Side-chain swaps in a minibinder against a phage antirepressor domain

The target is a phage antirepressor N-terminal domain-containing protein from Gammaproteobacteria.

Target sequence: MMTVPFHGDSLYVVNHNGEPYVPMKPIVEGVGLDWKTQYRKLKQRLNSCMVEMTIQLPGDTQRRPVICLALRKLAGWLQTISPNKVKLKIRDKVIQYQEEC

Starting binder sequence: ELKLTLKEVREITKDPENFVVILKDEERKAAYYIWKVKGTDYYVVLILFIETGELGWEVVSEKKLKRMIRKYKIILKLQ

Predicted structure:
């Protein structure tokens, strides 16, 4: 298990089957998104790449079940947030990620 | 400076070994997700505009990355 220092709180990477996973609720809320909404999208689009792990998050006094996403799918999750990706008006192109595990 | 194809950006951002940091820009209400381009001093930034859900990307130098890390809130950083 690898942890990374972070101003205020520590958020860490959890190893599962030799692959790094990240706890998603702190990330979702940290960037200013609603966890309940994003959890539904994660289950709908990336369910096979998620695992529930019993871990202790920063600020918690005990271990609890936490939904984690494979780090290799983090950019793919970003694509699920933008329902109108093809209508982006800036010069950057919409990035398509295949949903697979 | 460094120009990447969308295919290259996709492959870079799928590799966890490249991942660096997530930053939050409170003023623009944007999140910056950053991966290293192996073998170079450049980084791919995926830009999420929180209020609109728009997703963009750009390539930045290491010097610009260091300025961003000093300016914005760190959400997640790996070494």
């Amino acid at each position: 298990m690898m942890t990374v220092p972070f101003h205020g709180d520590s958020l860490y990477v959890v190893n599962h089957n030799g692959e790094p996973y990240v706890p998603m609720k702190p990330i979702v809320e940290g960037v200013g998104l609603d966890w309940k909404t994003q959890y539904r999208k994660l289950k709908q689009r990336l369910n096979s790449c998620m695992v529930e792990m019993t871990i202790q998050l920063p600020g918690d006094t005990q271990r609890r079940p936490v939904i984690c996403l494979a780090l290799r799918k983090l950019a793919g999750w970003l694509q699920t947030i933008s329902p109108n990706k093809v209508k982006l008006k800036i010069r950057d192109k919409v990035i398509q990620y295949q949903e697979e595990c | 400076e460094l120009k990447l194809t969308l295919k290259e950006v996709r492959e870079i951002t799928k590799d966890p070994e490249n991942f660096v940091v997530i930053l939050k820009d409170e003023e623009r209400k944007a999140a910056y997700y950053i991966w290293k381009v192996k073998g170079t001093d450049y980084y791919v930034v995926l830009i999420l505009f929180i209020e609109t859900g728009e997703l963009g990307w750009e390539v930045v130098s290491e010097k610009k990355l260091k300025r961003m890390i000093r300016k914005y809130k760190i959400i997640l950083k790996l070494q």

Nothing here has been measured; every structure and every effect on binding comes from a prediction model.

Relative to the starting design, our first reference, the binder swap Trp35Phe greatly weakens the predicted association with the target. Trp35 sits on the binder's second strand and rests against Ala75 in a target helix. With phenylalanine there, the model cannot place the binder reliably, so there are no new contacts to inspect. An alanine leaves room for a broad partner, and the smaller ring probably fails to cover what the indole covers. Trp35 stays.

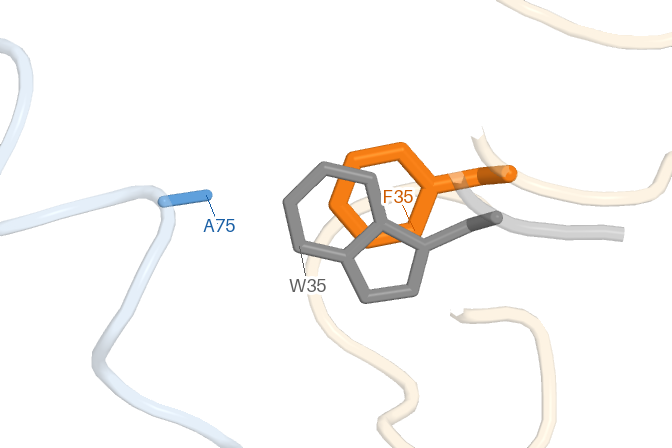
Trp35Phe beside target Ala75, with the old side chain in gray, the new one in orange and the target residue in blue. Only one of the repeated predictions is pictured each time, with dashes for its possible hydrogen bonds; the text counts only contacts that most of the models share.

For binding to the target, Leu46Met is predicted to be about neutral. Leucine and methionine at this third-strand position both lie against target Ala75 and Leu78, suggesting that either medium-sized hydrophobic side chain can do the job. Binder Thr13 also reaches target Ala75, and binder Ile75 reaches target Phe6, without evident benefit. The reference keeps Leu46.

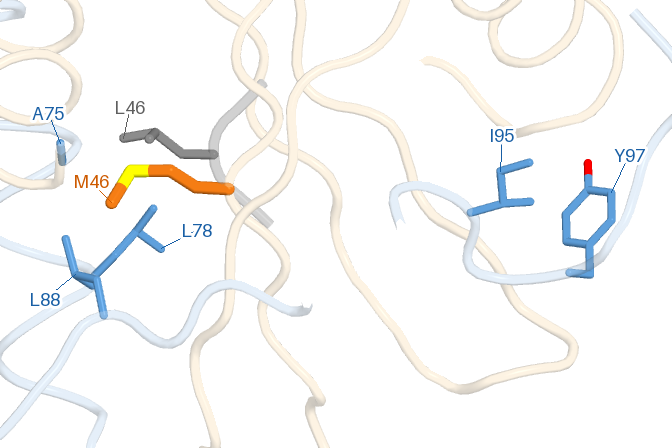
Leu46Met with target Ala75, Leu78, Leu88, Ile95 and Tyr97.

From what the model says, Ile74Arg likely diminishes binding. Neither residue at this fifth-strand position holds a consistent contact with the target. Elsewhere, binder Ile50 loses touch with target Leu33, but the contacts do not really explain the result. Replacing a branched, strand-favoring residue with a long, charged one might unsettle the strand. The swap is dropped.

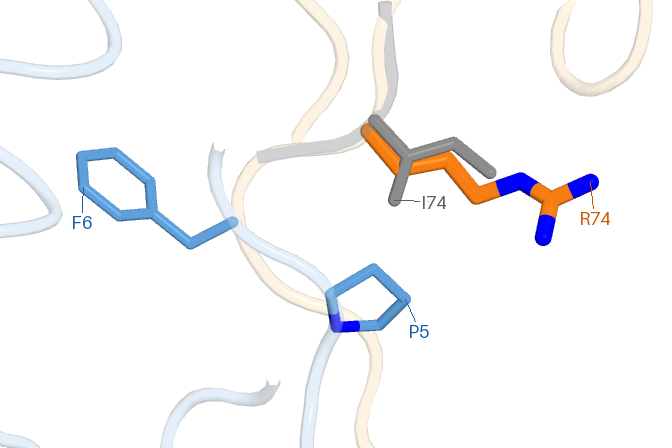
Ile74Arg with target Pro5 and Phe6.

Benchmarked against the reference, the Ile50Tyr variant ranks lower for predicted binding. Ile50, in a binder loop, fits against both Val31 and Leu33 of the target, whereas tyrosine retains only Val31. The hydrogen bond from binder Lys24 also moves from the backbone of target Val31 to that of Gly30. A large, flat ring seems to suit this spot less well than a compact aliphatic group, and Ile50 is retained.

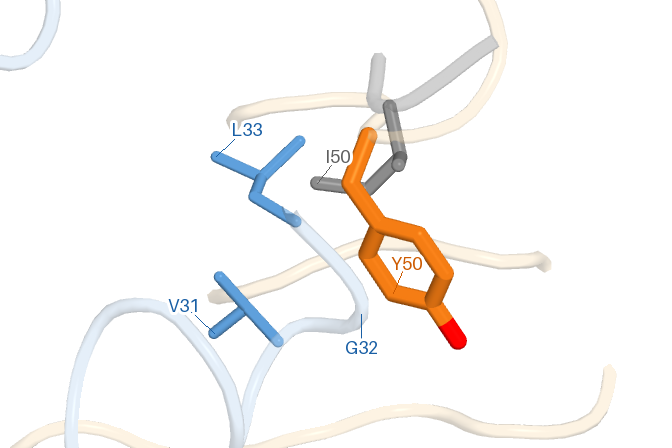
Ile50Tyr with target Val31, Gly32 and Leu33.

Relative to the reference, Leu78Ile leaves the modelled association essentially unaltered. This is the binder's own Leu78, on its fifth strand, and both isomers contact target Val13, so the position of the branch appears to matter little. An added contact between binder Glu54 and target Lys87 brings no clear advantage. The starting design remains the reference.

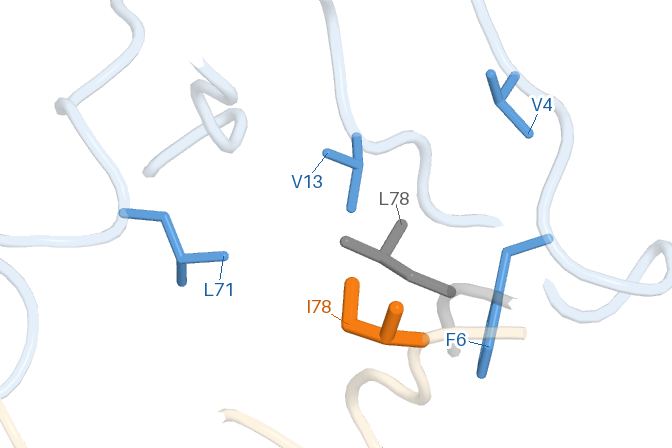
Binder Leu78Ile with target Val4, Phe6, Val13 and Leu71.

For binding to the target, Lys77Val is computed to be beneficial. Lys77, also on the fifth strand, has no lasting partner on the target. Valine settles against target Val4 and Phe6, its backbone forms a hydrogen bond with the backbone of target Leu11, and the binder shifts its pose. Valine is hydrophobic and favors an extended backbone, so it plausibly helps both the side-chain packing and the main-chain pairing. This variant becomes the reference.

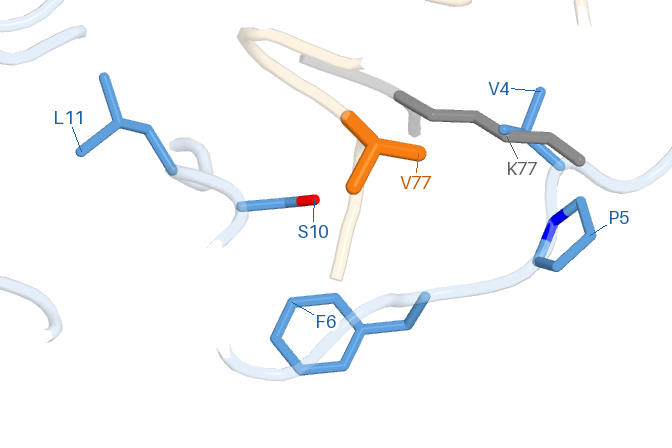
Lys77Val with target Val4, Pro5, Phe6, Ser10 and Leu11.

According to the model, Ile50His likely diminishes binding. Histidine in this binder loop keeps target Leu33 but trades Val31 for Gly32. Farther away, binder Tyr33 parts from target Leu74, and binder Val77 from target Phe6. Tyrosine and histidine each preserve only part of the isoleucine's footprint, which suggests that a rigid ring with polar atoms is a poor match for this aliphatic patch. Ile50 stays in place.

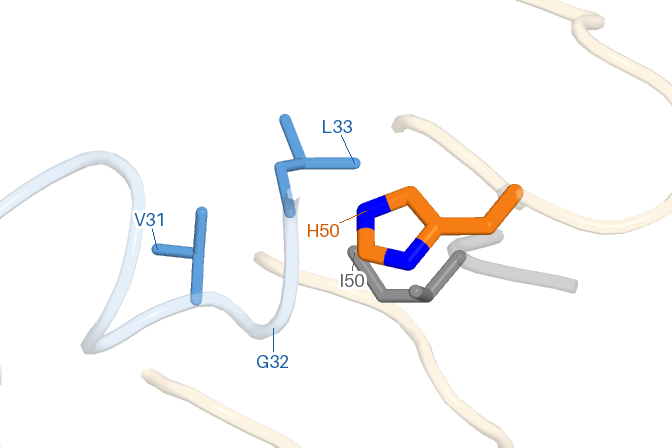
Ile50His with target Val31, Gly32 and Leu33.

Benchmarked against the reference, the Tyr33Phe variant ranks higher for predicted binding. From the second strand, either ring meets the same helical target residues, Leu74, Trp77 and Leu78. The only contact change is a loss, between binder Lys14 and target Tyr97, which does not account for the gain. More likely, removing the hydroxyl avoids the cost of burying a polar group among hydrophobic side chains. Phe33 joins Val77 in the reference.

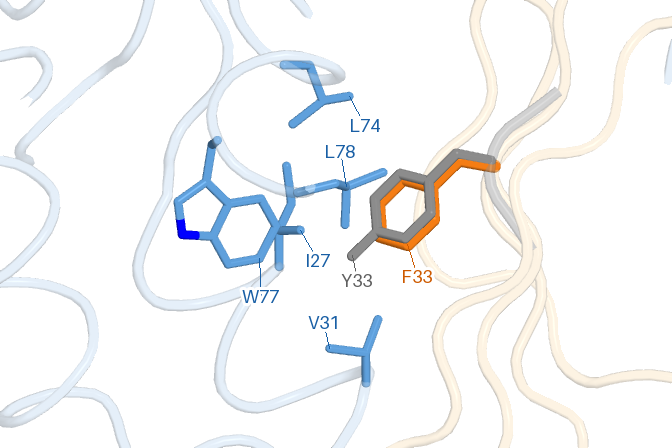
Tyr33Phe with target Ile27, Val31, Leu74, Trp77 and Leu78.

Relative to this reference, Leu6Ser makes little difference to the predicted association. Leu6, in the binder's first helix, has no persistent target contact, and serine only grazes target Val94. Binder Leu65 also comes away from target Met2 at no apparent cost. Position 6 seems peripheral enough to accept a small polar residue, but the swap is not carried forward.

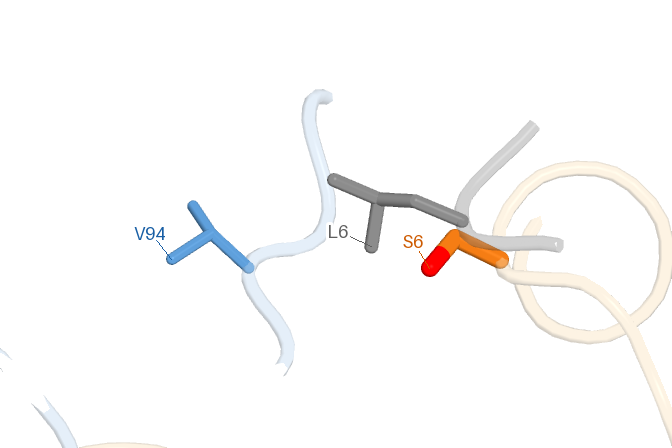
Leu6Ser with target Val94.

For binding to the target, Arg10Glu is expected to be neutral. In the starting design this first-helix arginine donates a hydrogen bond to the backbone of target Gln96, but in the current reference it merely brushes target Gln79. Glutamate finds no regular partner. With so little contact left to lose, even a charge reversal appears tolerable. The reference keeps Arg10.

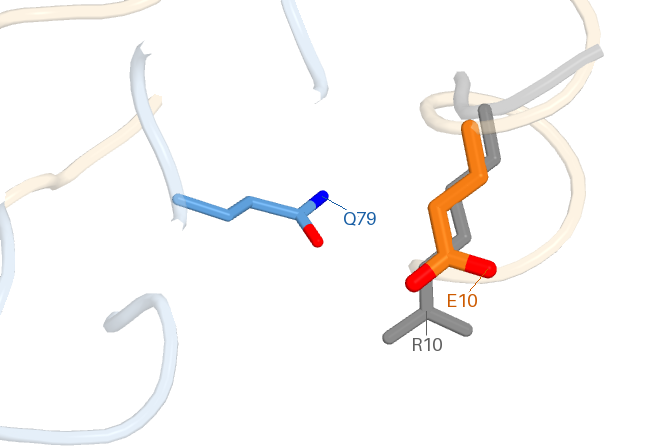
Arg10Glu with target Gln79.

From what the model says, Glu58Leu likely has no appreciable effect on binding. Neither side chain at this fourth-strand position engages the target consistently, although binder Ile75 picks up target Ile27 in the variant. Extra hydrophobic surface generally helps when it becomes buried, and this leucine apparently has nothing on the target to bury against. Glu58 is retained.

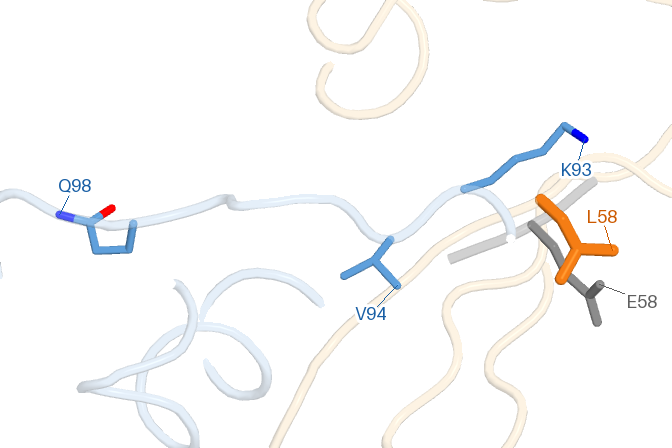
Glu58Leu with target Lys93, Val94 and Gln98.

Set against the reference, the Ile22Glu variant ranks far lower for computed binding. Ile22, on the first strand, makes a hydrophobic contact with Ile27 in a target helix. With glutamate, the model arrives at no trustworthy arrangement of the complex. The probable cause is a carboxylate forced into nonpolar surroundings, where it would give up water without finding a compensating partner. The swap is discarded.

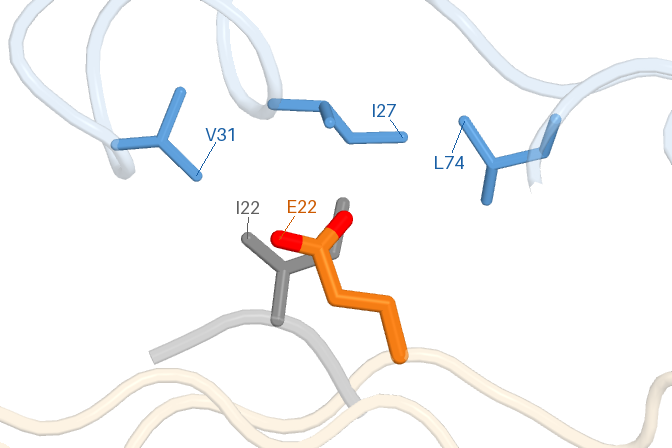
Ile22Glu with target Ile27, Val31 and Leu74.

Relative to the reference, Gly56Glu does not appreciably alter the modelled association. Gly56, on the fourth strand, lies just within reach of target Ile90, and glutamate makes an equally marginal contact with target Lys87. The opposite charges might look promising, but no salt bridge appears, and the position seems to lie at the rim of the interface. Gly56 stays.

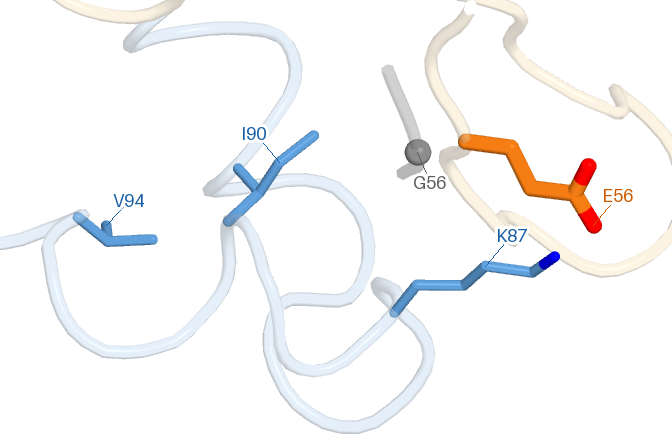
Gly56Glu with target Lys87, Ile90 and Val94.

For binding to the target, Ile22Val is predicted to be neutral. The shorter side chain gives up target Ile27 and only skims Val31. Meanwhile, binder Leu46 gains target Ile95, and the backbone hydrogen bond between binder Val77 and target Leu11, not steady in the current reference, reappears. Taken with the glutamate result, this suggests that nonpolar character matters more at position 22 than exact size. The reference is unchanged.

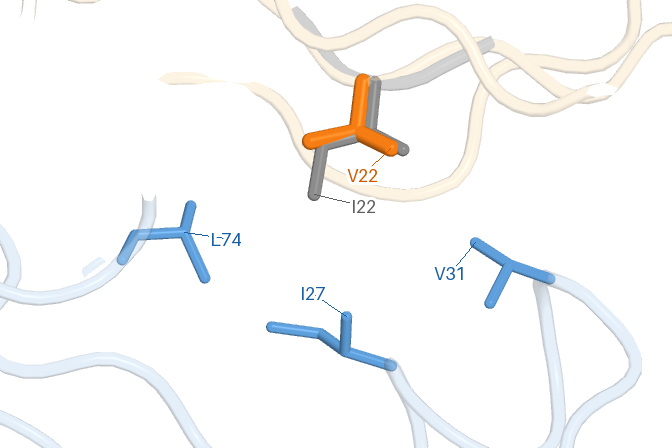
Ile22Val with target Ile27, Val31 and Leu74.

By the model's account, Leu78Gln likely enhances binding. Glutamine at binder position 78 still lies against target Val13, and the differences appear earlier along the fifth strand. Binder Ile74 meets target His7, while binder Val77 gains target Tyr12 and regains its backbone hydrogen bond with target Leu11. Since leucine and isoleucine perform alike here, a polar tip may let the strand end sit more comfortably beside solvent while the methylenes maintain the contact. Gln78 is carried into the reference.

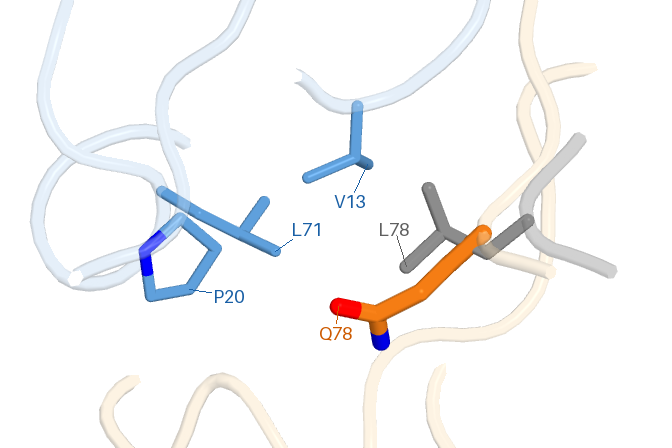
Binder Leu78Gln with target Val13, Pro20 and Leu71.

Benchmarked against that reference, the Ile75Leu variant ranks about equally for predicted binding. On the fifth strand, Ile75 touches target Gly30 and shares a backbone hydrogen bond with target Leu11. Leucine loses the bond but covers both Gly30 and Val31. Binder Leu76 also gains target Val13, while binder Ile50 loses target Leu33. These changes may simply cancel, and Ile75 is kept.

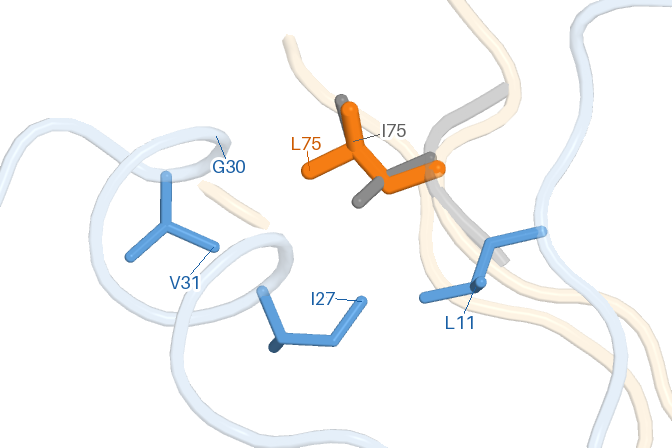
Ile75Leu with target Leu11, Ile27, Gly30 and Val31.

Relative to the reference, which now includes Gln78, Leu6Ser again leaves the predicted association much as it is. This time Leu6 does have a partner, target Tyr97, whereas serine makes only glancing contact with target Val94 and Ile95. Binder Lys14 takes up contact with Tyr97, perhaps compensating, and binder Val77 loses target Tyr12. The leucine looks dispensable in both backgrounds, though it stays in the reference.

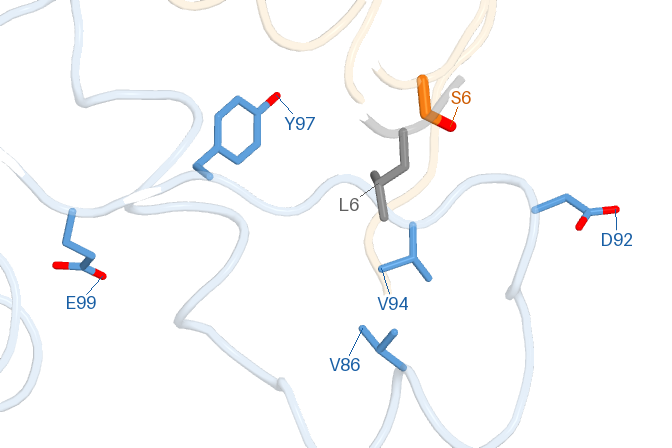
Leu6Ser with target Val86, Asp92, Val94, Tyr97 and Glu99.

The best design overall is Tyr33Phe+Lys77Val+Leu78Gln. It ranks far above the start for predicted binding, and its interface is modelled with confidence.

Final binder sequence: ELKLTLKEVREITKDPENFVVILKDEERKAAYFIWKVKGTDYYVVLILFIETGELGWEVVSEKKLKRMIRKYKIILVQQ

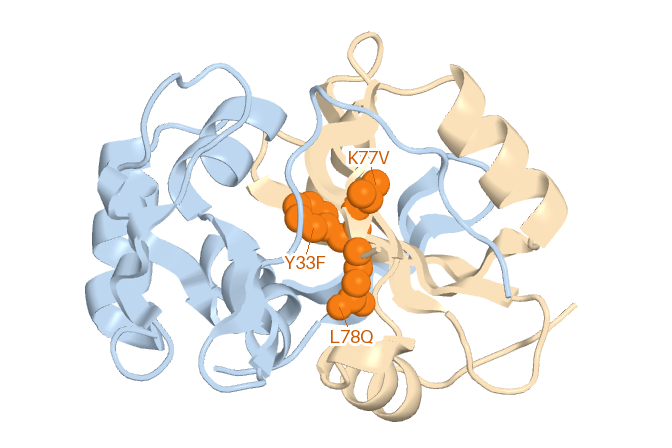
The final complex, with the target in pale blue, the binder in pale orange and the side chains that differ from the start as orange spheres.

What the predictions favor for this target is, first, a hydrophobic sheet face laid against its helices. Binder position 35 does much better with tryptophan than phenylalanine over target Ala75, and position 33 prefers a ring without a hydroxyl against target Leu74, Trp77 and Leu78. Binder position 22 accepts isoleucine or valine, and position 46 leucine or methionine. In the loop at binder position 50, isoleucine suits target Val31 and Leu33 better than either ring tried. Binder Pro16, Phe19, Leu48 and Leu55 extend the nonpolar contact, and the second helix covers the target's N-terminus, although no swap tests these.

The predictions also favor a fifth strand that runs along the target's N-terminal segment and hydrogen-bonds to the backbone of target Leu11. On the binder, that means isoleucine over arginine at 74, isoleucine or leucine at 75, valine over lysine at 77, and glutamine over either aliphatic residue tried at 78. The things to avoid are a negative charge at 22, a smaller ring at 35, polar rings at 33 and 50, and long basic side chains at 74 and 77. The swaps tried at binder positions 6, 10, 56 and 58 leave predicted binding about the same.